Fitting a helical minibinder to EthD

How does a single helix hold on to a surface that mixes charges, greasy side chains and bare backbone? That is the problem posed by this site on EthD, an ethyl tert-butyl ether degradation protein from Chloroflexota. Burying nonpolar surface is usually favorable, but any polar group covered along the way needs a new partner to replace water.

The target: MARVINVVATECQPEVEEKFNKWYNEVHIPLLLKFKGMKKVTRYKILNKTDEVATYICIYEFDNPSEFQSYTESKELADARAEMKESWKVGGWEIKWRAPYEEMKTWER

The starting binder, 63 residues long: NKELEELLEKIKEKIKEIVEKEVKKIFGKSGNKFLALSAIDVYDTSINYYFSKLLKLVRKLSQ

Structure prediction before any mutation:
């Protein structure tokens, strides 16, 4: 069974960056992690910022497409989305893009 | 001023409502609820992002 990642790319205004990162790390991800099928979550910050590329990506890992499908239908996702909308009515950040990807092949050293 | 800011908030919310309806119409035909929700969140956060910039500019111009 092929692993699945969901990649979420985000950008934020400088004025909210500290609040956004604190919220993402301490509130948003923990709510999503209540879904037991989510095996690993990793956030990355871009090394060299350009205007075309998102400053942050978050990679959510699932063991297979069936667990990802369950996540998309889960109460945990719905609850996290609701909390997000309530906490960020004013805005200041955006999802630039997101997409799920299925693992093709892994090479290790 | 506060009246202009309140009007902009109303316009923002109306745009989000229209976009949500159109996204649901497009993806409702395919039956793919996750794609619809995913697109809605991308558009909603983007609308919020640019309106936040606009509101900041309006406040600066009012000083």
């Amino acid at each position: 069974m092929a692993r699945v990642i969901n990649v979420v790319a985000t950008e934020c205004q400088p004025e909210v960056e500290e609040k956004f990162n604190k919220w993402y790390n301490e509130v948003h991800i923990p709510l999503l992690l209540k879904f037991k099928g989510m095996k690993k979550v990793t956030r990355y910050k871009i090394l060299n910022k350009t205007d075309e590329v998102a400053t942050y990506i978050c990679i959510y890992e699932f063991d297979n497409p069936s667990e990802f499908q369950s996540y998309t239908e889960s109460k945990e996702l719905a609850d996290a989305r609701a909390e997000m909308k309530e906490s960020w009515k004013v805005g200041g950040w955006e999802i630039k893009w997101r997409a799920p990807y299925e693992e093709m092949k892994t090479w290790e050293r | 001023n506060k009246e202009l800011e309140e009007l902009l908030e109303k316009i923002k919310e109306k745009i989000k409502e229209i976009v949500e309806k159109e996204v649901k119409k497009i993806f409702g035909k395919s039956g793919n609820k996750f794609l619809a929700l995913s697109a809605i969140d991308v558009y909603d956060t983007s609308i919020n992002y640019y309106f936040s910039k606009l509101l900041k500019l309006v406040r600066k111009l009012s000083q």

The binder's second helix makes nearly all the contacts, running from target F68 and T72, past R81 and R98, along the strand that holds E94, and on to Q13 and E15. Every structure and outcome here is computed, and none is measured. Mutations always refer to the binder, and each step is made on the running best and compared with it.

1. Does Y50H make the binder stickier? Prediction: no, about equally sticky. Binder Y50 only grazes target E94, and histidine does the same, so this position seems to lie at the margin of the interface. A hydrogen bond from binder K12 to the backbone of target K89 disappears, with no evident cost. The starting design remains the running best.

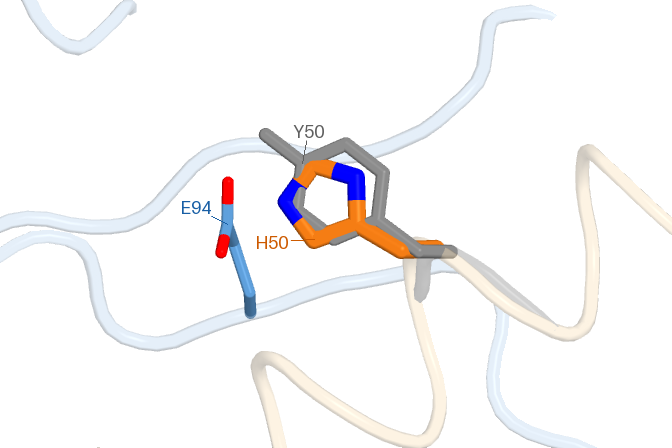
Y50H beside target E94, with the old side chain in gray, the new one in orange and target residues in blue. The close-ups each come from a single predicted structure, whose polar contacts are dashed; the text goes by what most predictions agree on, which may be fewer bonds.

2. After F34Y, does binding go down? Prediction: no, it goes up instead. Binder F34 rests against target F68 and T72. Tyrosine keeps those contacts, reaches L77 and forms a hydrogen bond with N6. The likely attraction is that the ring still covers nonpolar surface while the added hydroxyl offers something to a polar neighbor. F34Y is carried forward.

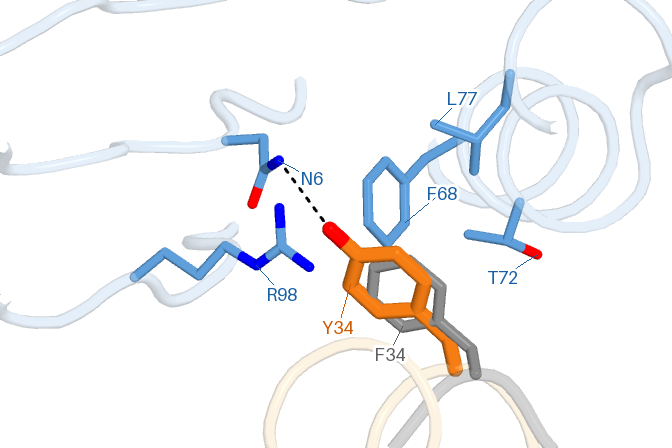
F34Y with target N6, F68, T72, L77 and R98.

3. Is the combined effect of S38E, D41W and N48W on affinity positive, negative or null? Prediction: strongly negative. The binder no longer has a reliably modelled position on the target. Before the change, binder S38 hydrogen-bonds to target R98, D41 forms salt bridges with R81 and R98, and N48 skims the loop from W88 to G92. Trading a charge partner for a bulky tryptophan is a plausible cause, but the three mutations cannot be separated. None is kept.

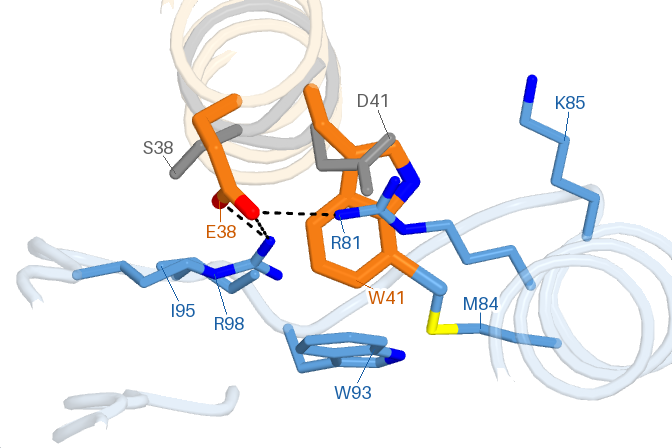
D41W and S38E with target R81, M84, K85, W93, I95 and R98.

4. What is the verdict on T45Y, S46A and K53L together: help, hindrance or neither? Prediction: a major hindrance, with no dependable placement of the binder. In the running best, T45 nestles against target W93, E94 and I95 and hydrogen-bonds to the I95 backbone, S46 hydrogen-bonds to E94, and K53 touches Q13. Tyrosine may be too large for threonine's place, and alanine has no hydroxyl to offer, though neither can be singled out. The set is dropped.

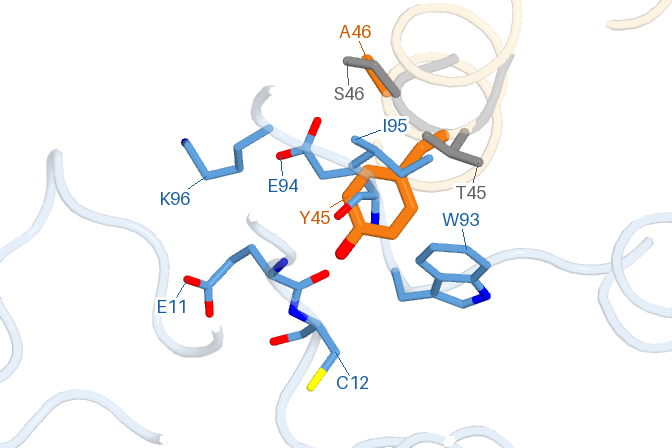
T45Y and S46A laid onto the earlier design's pose, with target E11, C12 and W93 through K96.

5. Were the binder to carry Y34R, how would it fare? Prediction: likely far worse than the running best. The tyrosine's contacts with target N6, F68, T72 and L77 are given up, and no trustworthy complex emerges. Arginine can donate hydrogen bonds, but it probably makes a poor substitute for an aromatic ring on this largely nonpolar patch. Y34 stays.

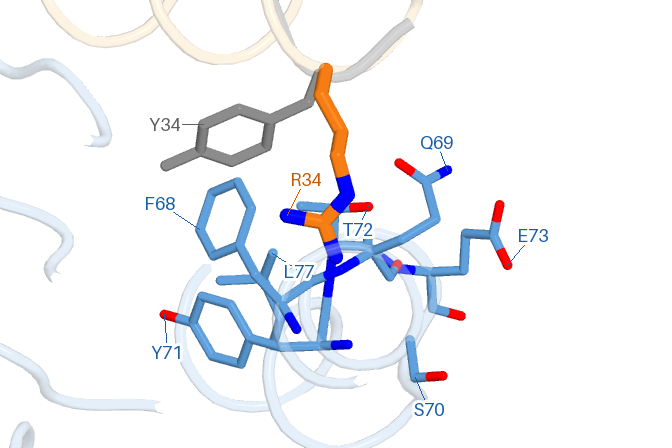
Y34R laid onto the earlier design's pose, with target F68 through E73 and L77.

6. What should we anticipate from S46K, S52Y and K53L? Prediction: an improvement in binding. Where binder S46 has a hydrogen bond to target E94, lysine makes a salt bridge and also reaches the backbone of I95 and K96. At position 52, serine's hydrogen bond to Q13 gives way to a tyrosine that spreads across Q13, E15, V16 and V90 through G92, and hydrogen-bonds to E15. L53 touches Q13 much as the lysine did. Both charge pairing and broader coverage could contribute, and all three mutations join the running best.

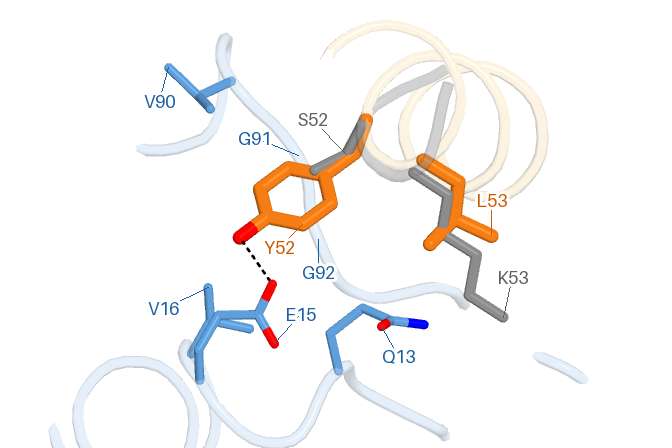
S52Y and K53L with target Q13, E15, V16, V90, G91 and G92.

7. Does Y52G make the binder stickier? Prediction: no, less sticky. Without a side chain, position 52 loses its hold on target Q13, E15, V16 and the V90 to G92 loop. This suggests that the tyrosine earns its place, although glycine may also loosen the binder's helix. Y52 is retained.

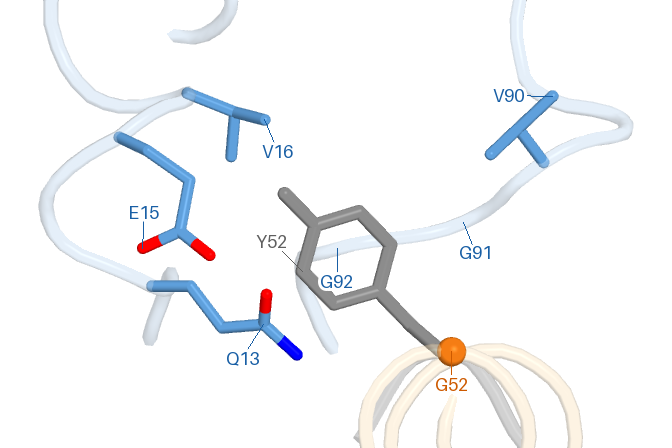
Y52G with target Q13, E15, V16 and V90 through G92.

8. Does binding fall after S38F? Prediction: no, it rises. Binder S38 hydrogen-bonds to target R98, whereas phenylalanine lies against N6, F68 and R98. Nearby, binder Y34 gains contact with target P100, while D41 loses its salt bridge to R98. A ring can sit well against both another aromatic and the flat end of an arginine, and that packing apparently outweighs the lost polar bonds. S38F is carried forward.

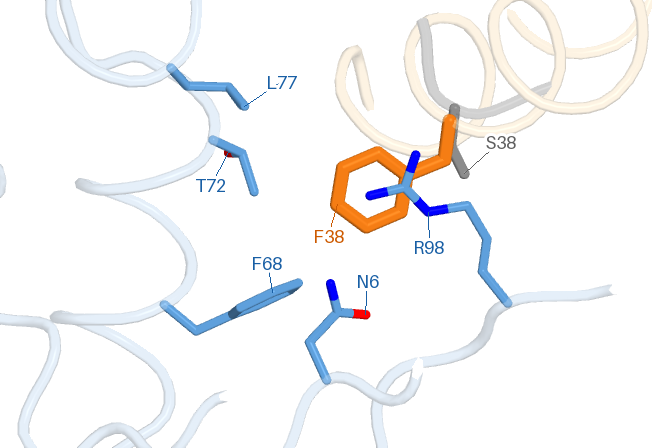
S38F with target N6, F68, T72, L77 and R98.

9. Is the effect of K46R, Y49W and Y52W on affinity positive, negative or null? Prediction: essentially null. Binder R46 keeps the salt bridge to target E94 and the bond to the K96 backbone, but not the one to I95. W49 adds E11 to the surface covered by tyrosine but loses the hydrogen bond to Q13. W52 stays on Q13, V16 and the loop while letting go of E15. The larger side chains seem to be accommodated, though gains and losses could be cancelling. The running best is unchanged.

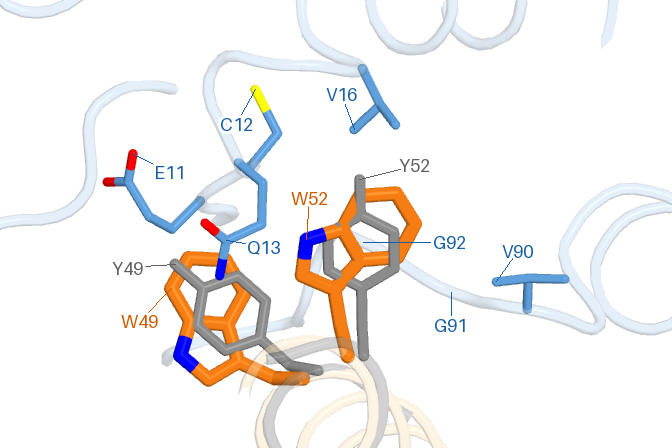
Y49W and Y52W with target E11, C12, Q13, V16 and V90 through G92.

10. Is K46I a help, a hindrance or neither? Prediction: a severe hindrance, leaving the binding arrangement uncertain. Binder K46 pairs with target E94 and donates hydrogen bonds to the backbone of I95 and K96. Isoleucine can do neither, and its branched, greasy side chain would probably shield those polar groups from water without satisfying them. K46 stays.

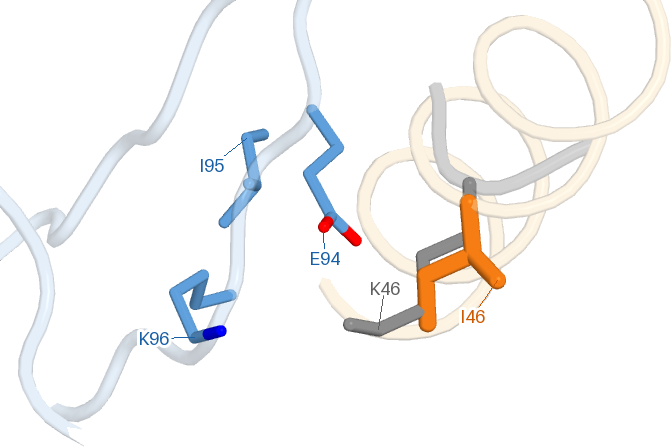
K46I laid onto the earlier design's pose, with target E94, I95 and K96.

11. How would a binder carrying Y52F fare? Prediction: likely on par with the running best. Phenylalanine covers the same target residues as tyrosine and loses only the hydrogen bond to E15, against which binder K56 now also leans. Read alongside Y52G, this suggests that the ring matters more than the hydroxyl. With no clear gain, tyrosine remains.

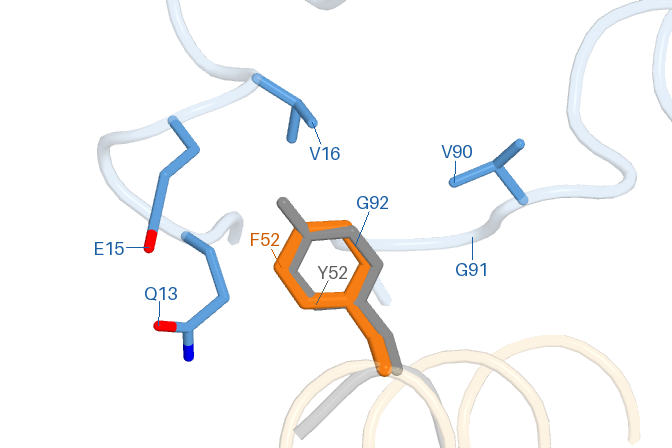
Y52F with target Q13, E15, V16 and V90 through G92.

12. What outcome for binding should we expect from D41Y? Prediction: a steep decline, with no convincing docked structure. Binder D41 sits against target R81 and forms a salt bridge with it. Tyrosine removes the charge and adds bulk, and either could be responsible. The result echoes step 3, which includes tryptophan at this position. D41 is kept.

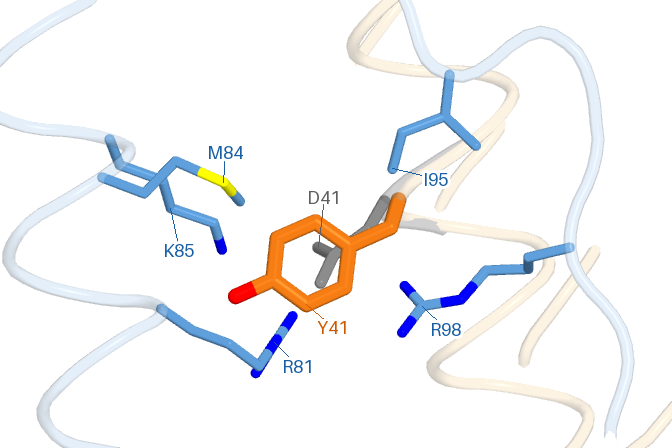
D41Y laid onto the earlier design's pose, with target R81, M84, K85, I95 and R98.

13. Do L37F, V42I and Y50E make the binder stickier? Prediction: no, less sticky. Binder F37 adds target L77 to leucine's contact with R81, I42 touches I95 and R98 just as valine does, and E50 loses the faint contact with E94. Elsewhere, binder D44 gains a salt bridge to target K85, but Y34 leaves P100 and F38 leaves N6. Those rings may be nudged out of position, although the contacts do not reveal by which mutation. All three are discarded.

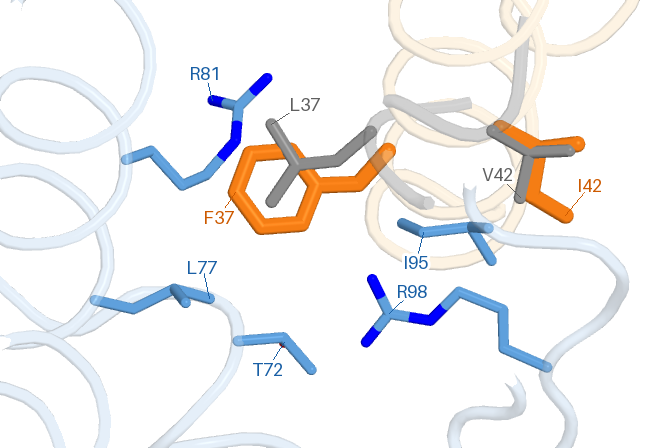
L37F and V42I with target T72, L77, R81, I95 and R98.

14. After L37G, does binding go down? Prediction: yes, it does. Leucine lies against target R81, which glycine hardly reaches. Again binder Y34 loses P100 and F38 loses N6, and the return of the salt bridge between D41 and target R98 does not appear to compensate. Leucine may both cover the arginine and steady this stretch of helix, so L37 stays.

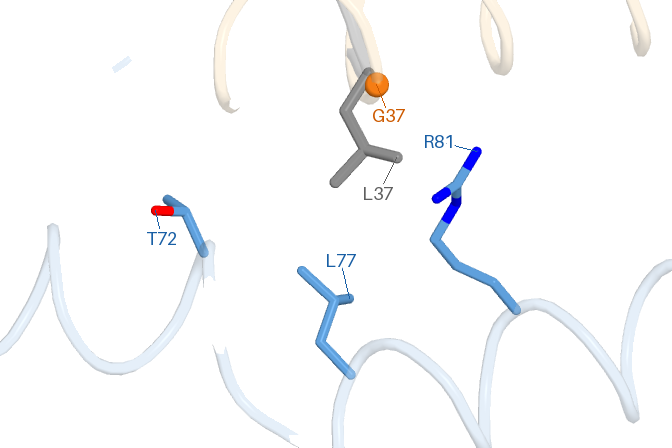
L37G with target T72, L77 and R81.

15. Is the effect of K46Q on affinity positive, negative or null? Prediction: roughly null. Glutamine gives up the salt bridge to target E94 and the bond to K96, yet still lies against E94 and hydrogen-bonds to the I95 backbone. Given the contrast with isoleucine, position 46 seems to need a hydrogen-bond donor more than a positive charge. The running best keeps its lysine.

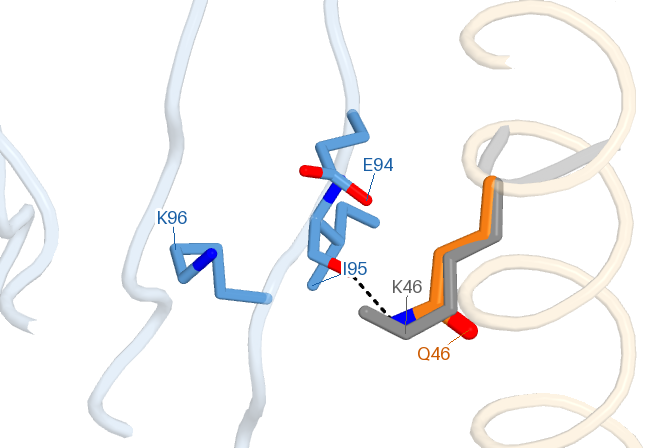
K46Q with target E94, I95 and K96.

16. What is the verdict on F38E: help, hindrance or neither? Prediction: a hindrance to binding. Glutamate forms a salt bridge with target R98 but abandons N6 and F68, and binder Y34 loses contact with P100. Pairing charges costs both partners some of their water, and here it seems to be worth less than the surface covered by the ring. F38 stays.

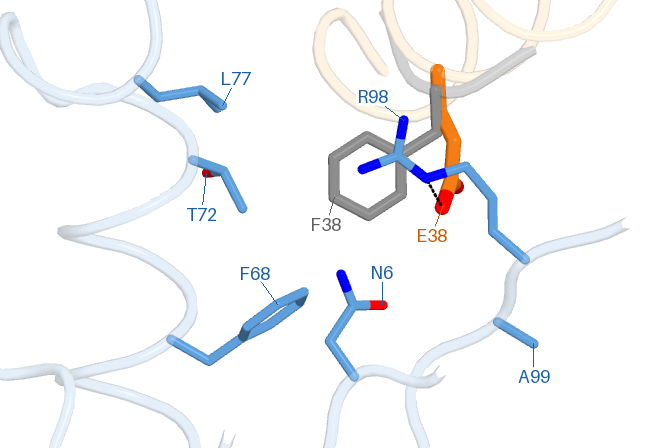
F38E with target N6, F68, T72, L77, R98 and A99.

The best design overall comes from step 8 and carries F34Y, S38F, S46K, S52Y and K53L. It is predicted to bind far better than the start, with a confidently modelled interface.

Its sequence: NKELEELLEKIKEKIKEIVEKEVKKIFGKSGNKYLALFAIDVYDTKINYYFYLLLKLVRKLSQ

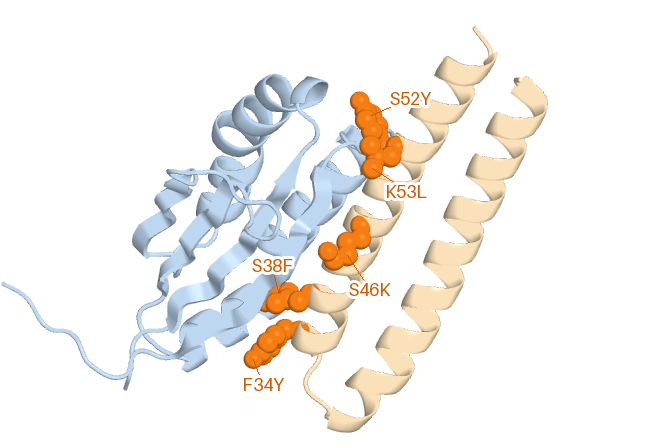
The final complex, with the target in pale blue, the binder in pale orange and the side chains that differ from the start as orange spheres.

So what does EthD want from a binder? The predictions favor a helix with aromatic rings toward both ends of its contact face and well-matched polar groups between them. At one end, binder Y34 and F38 share target F68, with Y34 also on T72 and P100 and F38 on N6 and R98. The hydrogen bond from Y34 to N6 is absent from the final model, so it may not be essential. At the other end, position 52 favors a ring over V16 and the V90 to G92 loop, with tyrosine or phenylalanine serving about equally.

In between, the predictions favor leucine at 37 and aspartate at 41 against target R81, and a donor such as lysine or glutamine at 46 facing E94 and the neighboring backbone. Binder T45 and Y49 also line that strand, though neither is tested alone. The changes to avoid are arginine at 34, glutamate in place of the ring at 38, a bulky aromatic at 41, isoleucine at 46, and glycine at 37 or 52.